# Mutating a minibinder against a bacterial Uma2 family endonuclease

The target is a bacterial Uma2 family endonuclease.

Target sequence: MGCARGNLGQVLITPYRVRLRDGKYREPDIAFIAKGRTPGERFSEGADLVMEILSESAVDRKRDLETKRTEYAAAGIPEYWIVDPVQETITVLALEGDEYRVHGEFESGATATSILLDGFAVDVTACFAAAANVE

Starting binder sequence: MSKKKKFSIKFSILKLMGIPPVEILEQLGSYFNELVGVFLNFFSKGKPKEPYLKRFKKIKKKFKKAKSPEEKEETIKELLELLEELQ

Predicted starting complex, target first:
Amino acid sequence: MGCARGNLGQVLITPYRVRLRDGKYREPDIAFIAKGRTPGERFSEGADLVMEILSESAVDRKRDLETKRTEYAAAGIPEYWIVDPVQETITVLALEGDEYRVHGEFESGATATSILLDGFAVDVTACFAAAANVE
Amino acid sequence: MSKKKKFSIKFSILKLMGIPPVEILEQLGSYFNELVGVFLNFFSKGKPKEPYLKRFKKIKKKFKKAKSPEEKEETIKELLELLEELQ
Repeated sequence: MGCARGNLGQVLITPYRVRLRDGKYREPDIAFIAKGRTPGERFSEGADLVMEILSESAVDRKRDLETKRTEYAAAGIPEYWIVDPVQETITVLALEGDEYRVHGEFESGATATSILLDGFAVDVTACFAAAANVE
Repeated sequence: MSKKKKFSIKFSILKLMGIPPVEILEQLGSYFNELVGVFLNFFSKGKPKEPYLKRFKKIKKKFKKAKSPEEKEETIKELLELLEELQ
């Protein structure tokens, strides 16, 4: 079953804001807030998992990714998914201390797995096939 | 790369998380309404000046006309920017 629904928590989408620290907000493409935490009316104080789906601008994308990775780690967000439609990869990062380690880098033919959301997995081929005929 | 391609990937993942398209639109509408409430609270305390009120009305009209989740998201971001300027 969808491991992120029901009693596990809430799924929030952009442009719902996540406060990373005083005065610093981000609007991740997808955020997950585990049960026992209540997201606010305007924003959530942190998140338990965030996902970012990259755009095609490689130069800006590279710098933005390094900044976001540092910011989400500093905010203590336990799991961060980087969804790259250019390379057709999904990278799952897990927080250890104050830095992210790579849980896995999943390519077409693989299934990306979550550490936080037991049983939640994304078929990488199917994920990017959803975008193949959009234009 | 179009924003439609990004939304297709996002919707695919959200579906796997148990979030159907109708709930995406409901969440965007609910969030917009909450932010409208925040703006009106500034207004009831005498905060909003005429330029902010004009801008707010334009944003509400734009949100009502928005057909896609992408258009709704963009309009919500405009309201968030307005609220930041009122701080």

All structures and effects described here are computational predictions, judged at the binding interface rather than measured.

## Trial 1: Glu73Asp

Glu73Asp, in the binder's fourth helix, is predicted to bind more weakly than the parent, the best design so far. Glutamate rests against the target's Thr14 and Pro15, whereas aspartate only grazes them. The charge is unchanged, so the shorter reach is the likely cost. New contacts elsewhere, including a salt bridge from binder Glu34 to target Arg42, do not compensate.

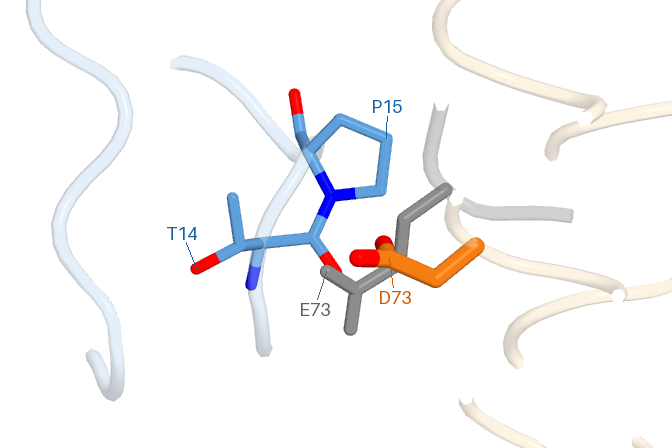
Glu73Asp beside target Thr14 and Pro15, with the old side chain gray, the new one orange and target residues blue. Each close-up shows one of several predicted models, with close polar atoms joined by dashes; some don't hold up in repeat predictions, and the text doesn't count them.

## Trial 2: Leu80Asp

With Leu80Asp, computed binding goes down. Leucine, also in helix 4, lies against the target's Arg17. An acid might seem a natural partner for arginine, but the aspartate ends up near the target's Glu27. Lost packing and repulsion between like charges probably both contribute.

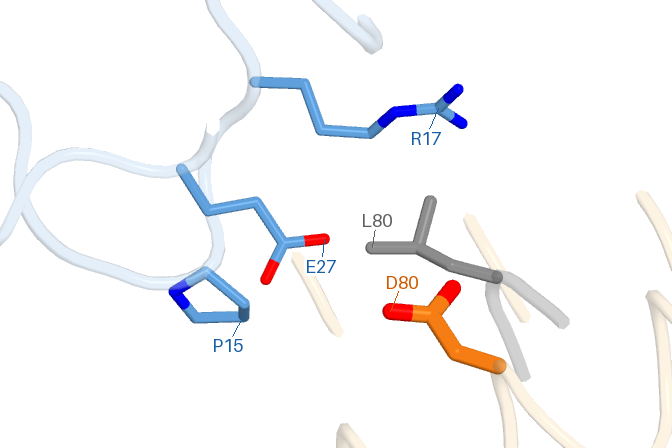
Leu80Asp with target Pro15, Arg17 and Glu27.

## Trial 3: Lys5Glu + Lys77Glu

Lys5Glu + Lys77Glu gives a poorer predicted binder. In helix 1, Glu5 keeps the contact that lysine makes with the target's Ala131. In helix 4, Glu77 gives up lysine's contact with target Pro15. Both mutations reverse a charge, and their effects cannot be separated.

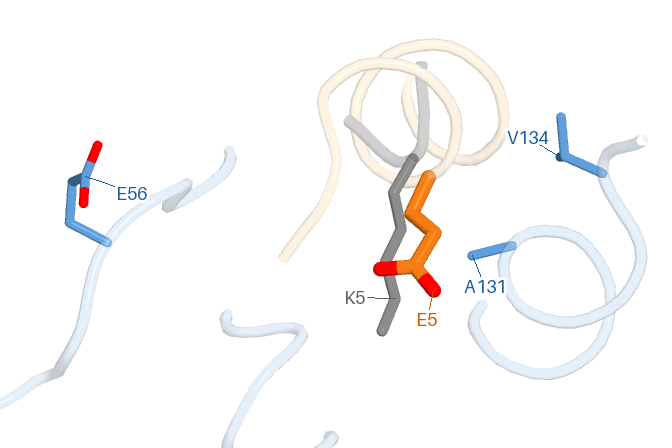
Lys5Glu with target Glu56, Ala131 and Val134.

## Trial 4: Ile19Thr + Gln27Lys

Ile19Thr + Gln27Lys is predicted to be severely damaging. In the parent, Ile19 sits in the loop after helix 1 and touches the target's Val11. Gln27, in helix 2, lies against target Leu12 and Ile13 and hydrogen bonds to the backbone of Val11 and Ile13.

The mutant cannot be placed reliably on the target, so its contacts are unknown. Threonine offers less hydrophobic surface, and lysine cannot both donate and accept hydrogen bonds as an amide does. Either difference could matter.

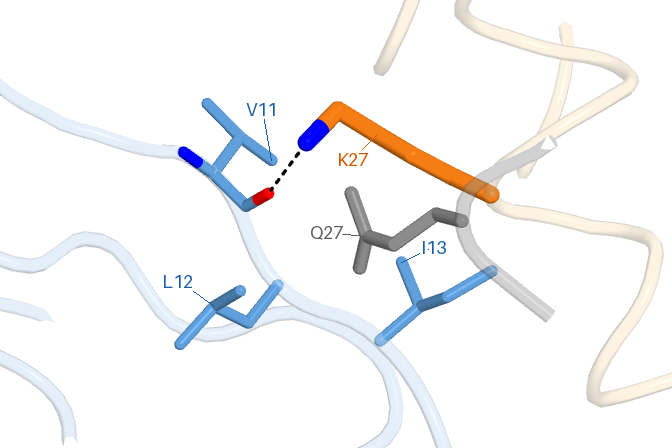
Gln27Lys with target Val11, Leu12 and Ile13.

## Trial 5: Lys6Gly + Tyr31Ile

Lys6Gly + Tyr31Ile is predicted to diminish binding. Lys6, in helix 1, forms a salt bridge with the target's Asp29 and both packing and a backbone hydrogen bond with Ile53; glycine keeps only a faint touch on Ile53. Tyr31, in helix 2, contacts target Tyr16 and Arg42 and hydrogen bonds to the latter's backbone, while isoleucine merely brushes the surface. Both sites lose contacts, and glycine may also loosen the helix.

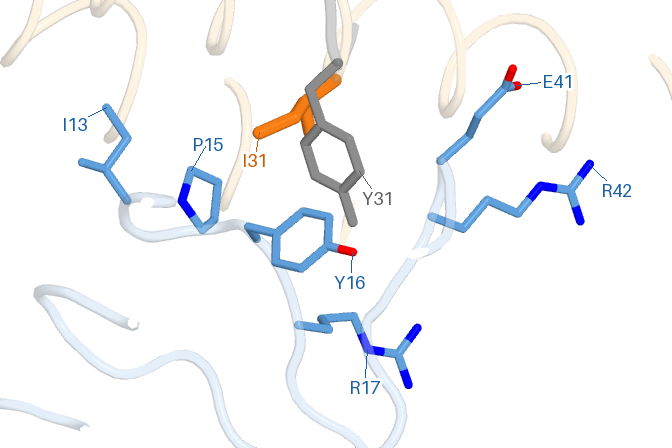
Tyr31Ile with target Ile13, Pro15, Tyr16, Arg17, Glu41 and Arg42.

## Trial 6: Lys5Asn

Computed binding falls with Lys5Asn. Lysine lies against the target's Ala131, but asparagine finds no stable partner. The longer glutamate keeps this contact in trial 3, which suggests that it depends on reach more than on charge.

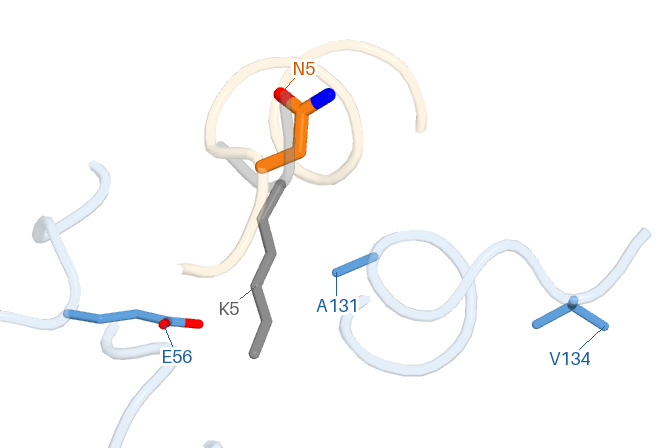
Lys5Asn with target Glu56, Ala131 and Val134.

## Trial 7: Ile9Leu + Leu80Glu

Ile9Leu + Leu80Glu is a much poorer predicted binder. Ile9, in helix 1, nestles among the target's Ile53, Pro85, Phe128 and Ala131. Leucine stays in this hydrophobic patch but trades Pro85 for Val83 and Cys127. Glu80 loses the contact with target Arg17 and approaches target Glu27, as aspartate does in trial 2. That repulsion is a plausible contributor, though the altered fit at position 9 may add to it.

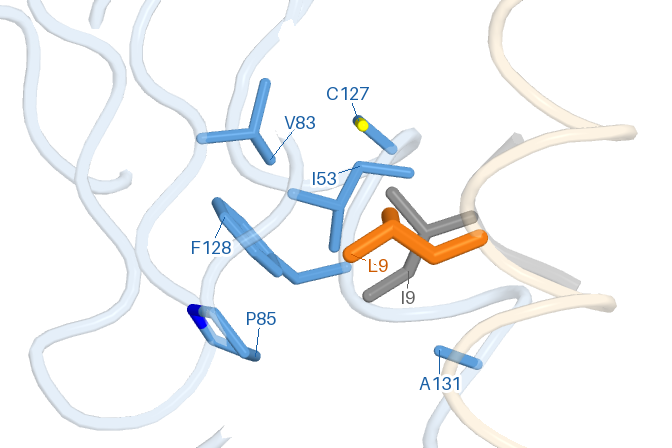
Ile9Leu with target Ile53, Val83, Pro85, Cys127, Phe128 and Ala131.

## Trial 8: Glu73Met

The Glu73Met mutant is predicted to bind more weakly. Methionine still reaches the target's Pro15 but leaves Thr14, and binder Lys10 loses touch with target Ile53. Since aspartate also fares worse here, this parent seems to benefit from glutamate's length and polar tip together.

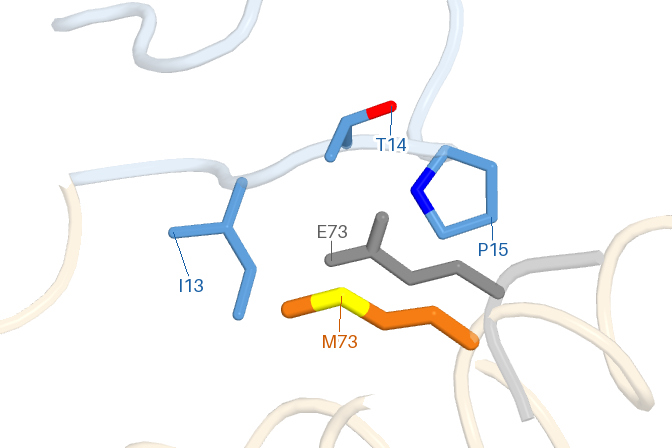
Glu73Met with target Ile13, Thr14 and Pro15.

## Trial 9: Leu16Trp + Ile19Ser

Computed binding drops sharply with Leu16Trp + Ile19Ser. Near the end of helix 1, tryptophan keeps leucine's contact with the target's Val122 and adds Asp123, while Ser19 nearly loses target Val11. Several neighboring binder residues gain contacts, so more contacts need not mean a better fit. Both trials that put a small polar residue at position 19 fare badly, hinting that it needs a hydrophobic one, but neither changes it alone.

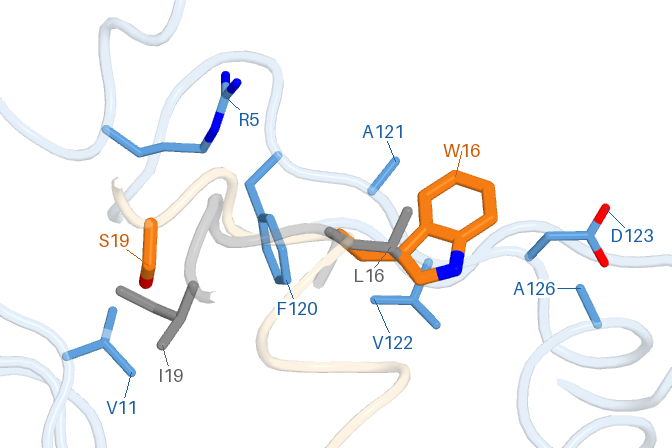
Leu16Trp + Ile19Ser with target Arg5, Val11, Phe120, Ala121, Val122, Asp123 and Ala126.

## Trial 10: Ala66Lys + Ile76Leu

Ala66Lys + Ile76Leu is predicted to diminish binding greatly. Loop position 66 has no lasting contact with the target as either residue. In helix 4, Ile76 touches the target's Pro15 and leucine does not. That loss alone hardly explains so large an effect; a change in how the binder's helices sit is possible.

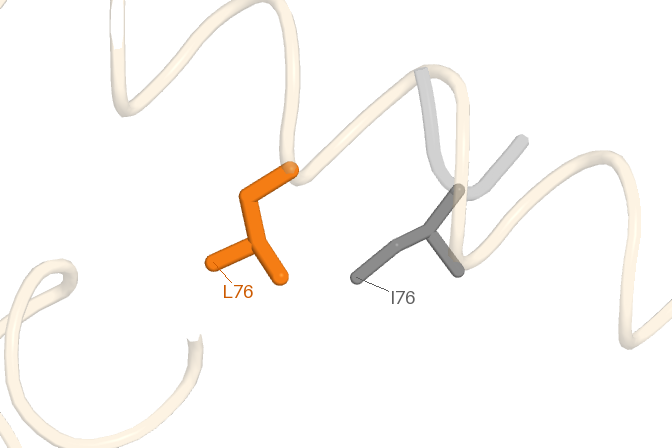
Ile76Leu, with the old binder laid onto the new pose and no target residue close enough to be drawn.

## Trial 11: Lys4Val

Lys4Val is predicted to be tolerated, with binding about level with the parent's. Lysine, early in helix 1, touches the target's Val134, and valine does not. This contact near the end of the target chain appears dispensable. The parent is still the starting design.

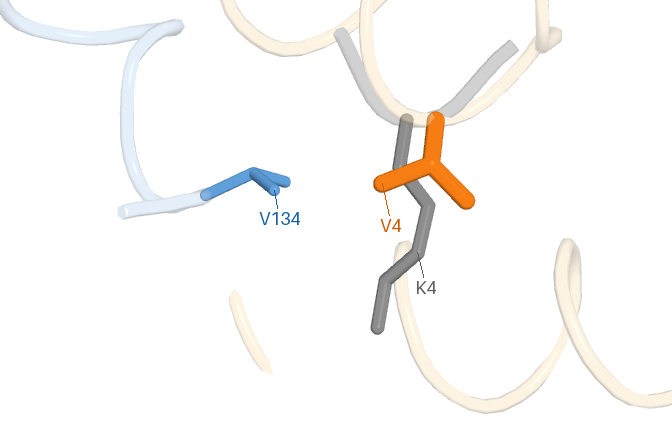
Lys4Val with target Val134.

## Trial 12: Met1Ala + Leu28Val

Met1Ala + Leu28Val lowers computed binding. The binder's N-terminal methionine lies on the target's Glu56 and Pro85, and alanine holds neither, although binder Ser2 picks up Glu56. In helix 2, Leu28 rests on target Ile13, which valine scarcely reaches. Both mutations remove hydrophobic surface, and either could be responsible.

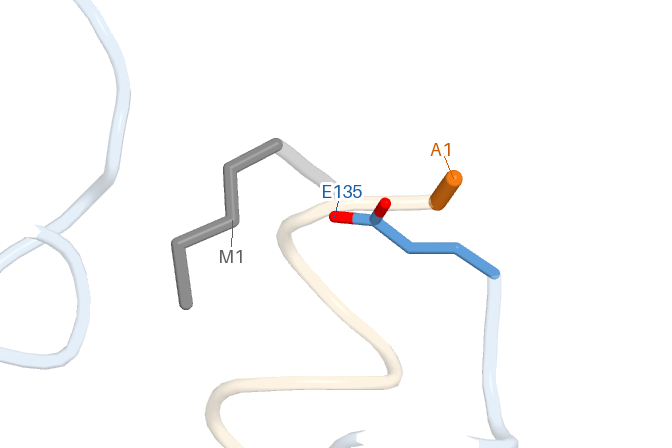
Met1Ala with target Glu135, with the old binder laid onto the new pose.

## Trial 13: Leu28Asn

Leu28Asn makes a poorer predicted binder. Asparagine only skims the target's Ile13 and Thr14, and a new hydrogen bond from binder Ser12 to the backbone of target Cys127 does not offset this. Together with the valine variant, the result suggests that position 28 needs a nonpolar side chain long enough to cover target Ile13.

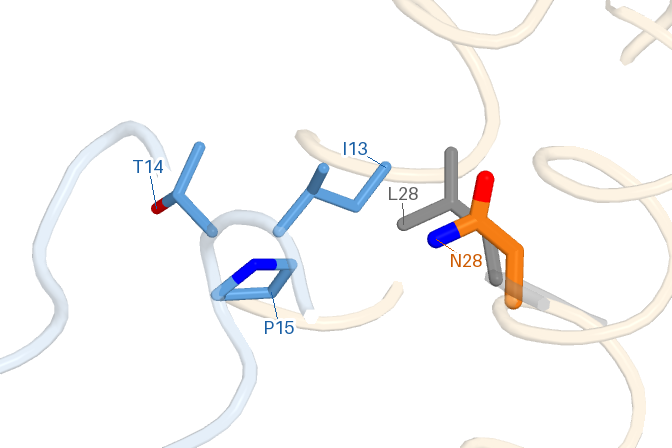
Leu28Asn with target Ile13, Thr14 and Pro15.

## Trial 14: Met17Leu

Met17Leu is predicted to boost binding. At the end of helix 1, methionine reaches the target's Val11, Ile30, Met51 and Phe120. Leucine keeps Phe120, gives up the others and gains Val122, while its backbone hydrogen bonds to target Arg5. The branched, less flexible side chain may let the helix end settle more favorably. This design becomes the parent.

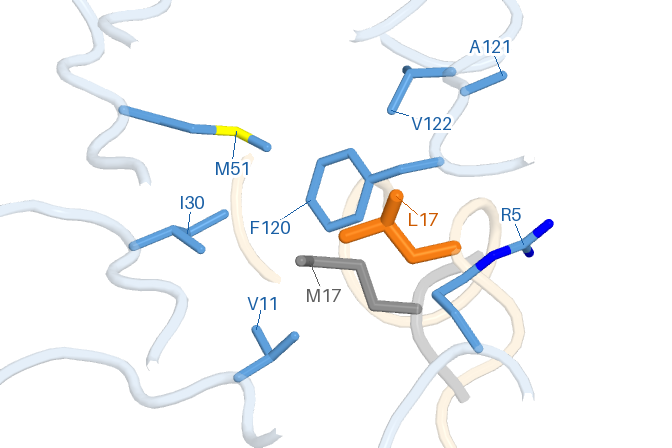
Met17Leu with target Arg5, Val11, Ile30, Met51, Phe120, Ala121 and Val122.

## Trial 15: Lys10Met + Lys77Leu

Lys10Met + Lys77Leu is predicted to bind more tightly. In the current parent, Lys10 in helix 1 makes a salt bridge with the target's Asp29 and a hydrogen bond to Thr14. Methionine replaces these with packing across target Ile13, Thr14, Asp29 and Ile30, and binder Tyr31 gains contact with the first two.

Position 77 goes from grazing target Val134 to having no stable contact. Better hydrophobic burial at position 10 is a plausible explanation, but Leu77 could help indirectly, and neither is tested alone. Both mutations are carried forward.

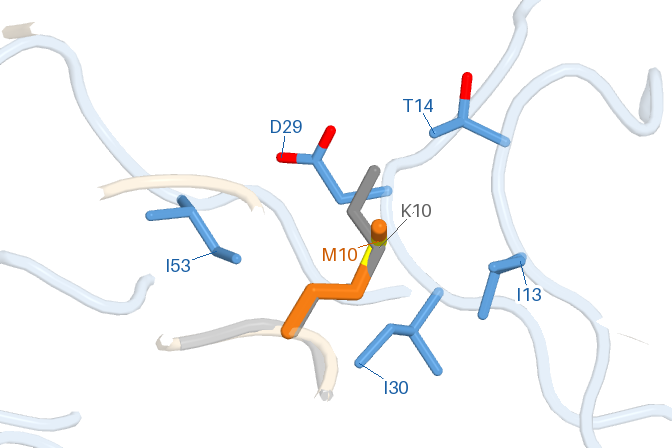
Lys10Met with target Ile13, Thr14, Asp29, Ile30 and Ile53.

## Trial 16: Met10Glu + Leu17Val

Met10Glu + Leu17Val is predicted to be damaging. Glu10 contacts the target's Ile30 and Ile53, but leaves Ile13 and Thr14 and puts a negative charge beside Asp29. The shorter Val17 keeps target Phe120 and loses Val122. Repulsion and reduced packing are both reasonable causes.

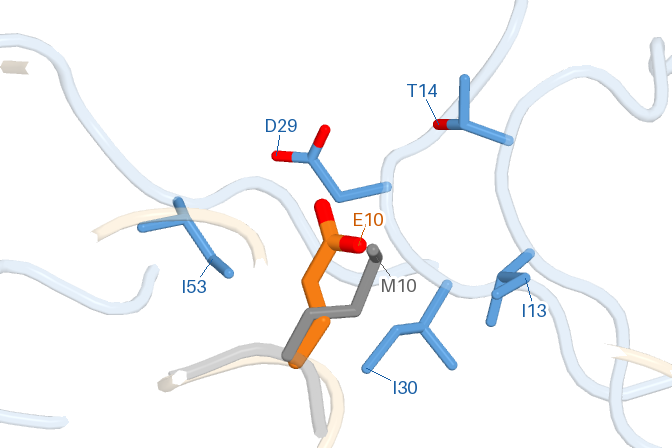
Met10Glu with target Ile13, Thr14, Asp29, Ile30 and Ile53.

## Trial 17: Lys6Asp + Glu34Asn

Lys6Asp + Glu34Asn leaves computed binding about unchanged. Asp6 loses the salt bridge to the target's Asp29 but still rests on Ile53. In helix 2, Asn34 touches target Pro15 just as glutamate does. Unless the two mutations offset each other, the salt bridge contributes little in this parent, which is retained.

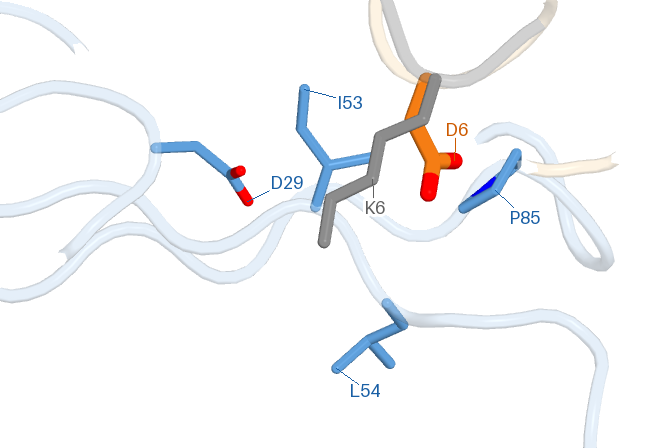
Lys6Asp with target Asp29, Ile53, Leu54 and Pro85.

## Trial 18: Ser12Gly

Ser12Gly is predicted to be roughly neutral. Serine, midway along helix 1, hydrogen bonds to the backbone of the target's Ala126, whereas glycine only brushes Ala130. The bond may be worth little because water can satisfy the same groups. The parent keeps its serine.

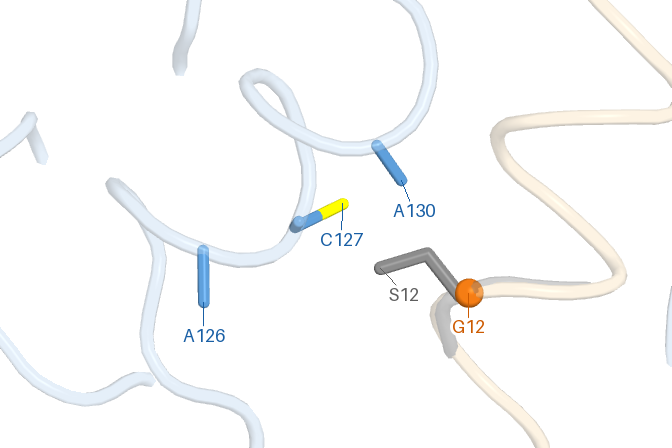
Ser12Gly with target Ala126, Cys127 and Ala130.

## The final design

The best design comes from trial 15 and carries Lys10Met + Met17Leu + Lys77Leu. It is a far better predicted binder than the starting design, and its interface is modelled with confidence.

Final binder sequence: MSKKKKFSIMFSILKLLGIPPVEILEQLGSYFNELVGVFLNFFSKGKPKEPYLKRFKKIKKKFKKAKSPEEKEETILELLELLEELQ

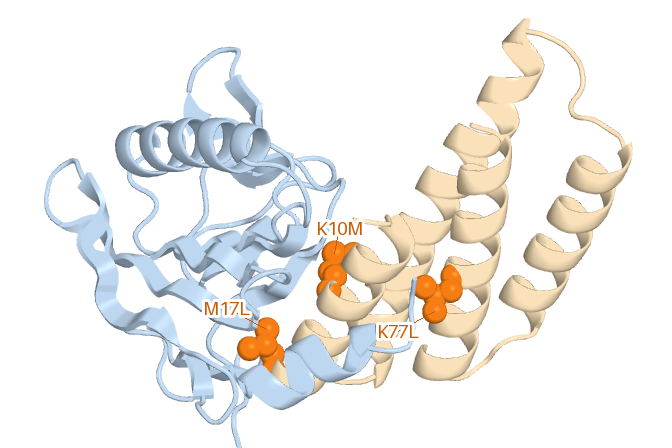
The whole final complex, with the target pale blue, the binder pale orange and the side chains that differ from the start as orange spheres.

## What this target wants from a binder

The predictions favor a hydrophobic face along binder helix 1. Ile9 sits among target Ile53, Pro85, Phe128 and Ala131, and the binder's Ile13, never mutated, contacts target Ile30, Met51, Val83 and Cys127. Leu16 and Leu17 cover the area around target Val122. Leucine at position 17 is the one gain traced to a single mutation, and methionine at position 10 is favored in combination with Leu77.

A second anchor lies along target residues 11 to 15. The predictions support keeping a hydrophobic residue at binder position 19, glutamine at 27 for backbone hydrogen bonding, and tyrosine at 31, though that evidence comes from paired mutations. Single mutations of the starting design favor a long side chain at 5, leucine at 28 and 80, and glutamate at 73, although positions 28, 73 and 80 make no steady target contact in the final model.

The predictions argue against acids at binder positions 10 and 80, near target Asp29 and Glu27, and against shortening side chains or making them polar where they cover hydrophobic surface. Binder positions 4, 6, 12 and 34 tolerate some change, even at the cost of a salt bridge or hydrogen bond. Well-fitted nonpolar packing appears to matter more to predicted binding than those polar contacts do.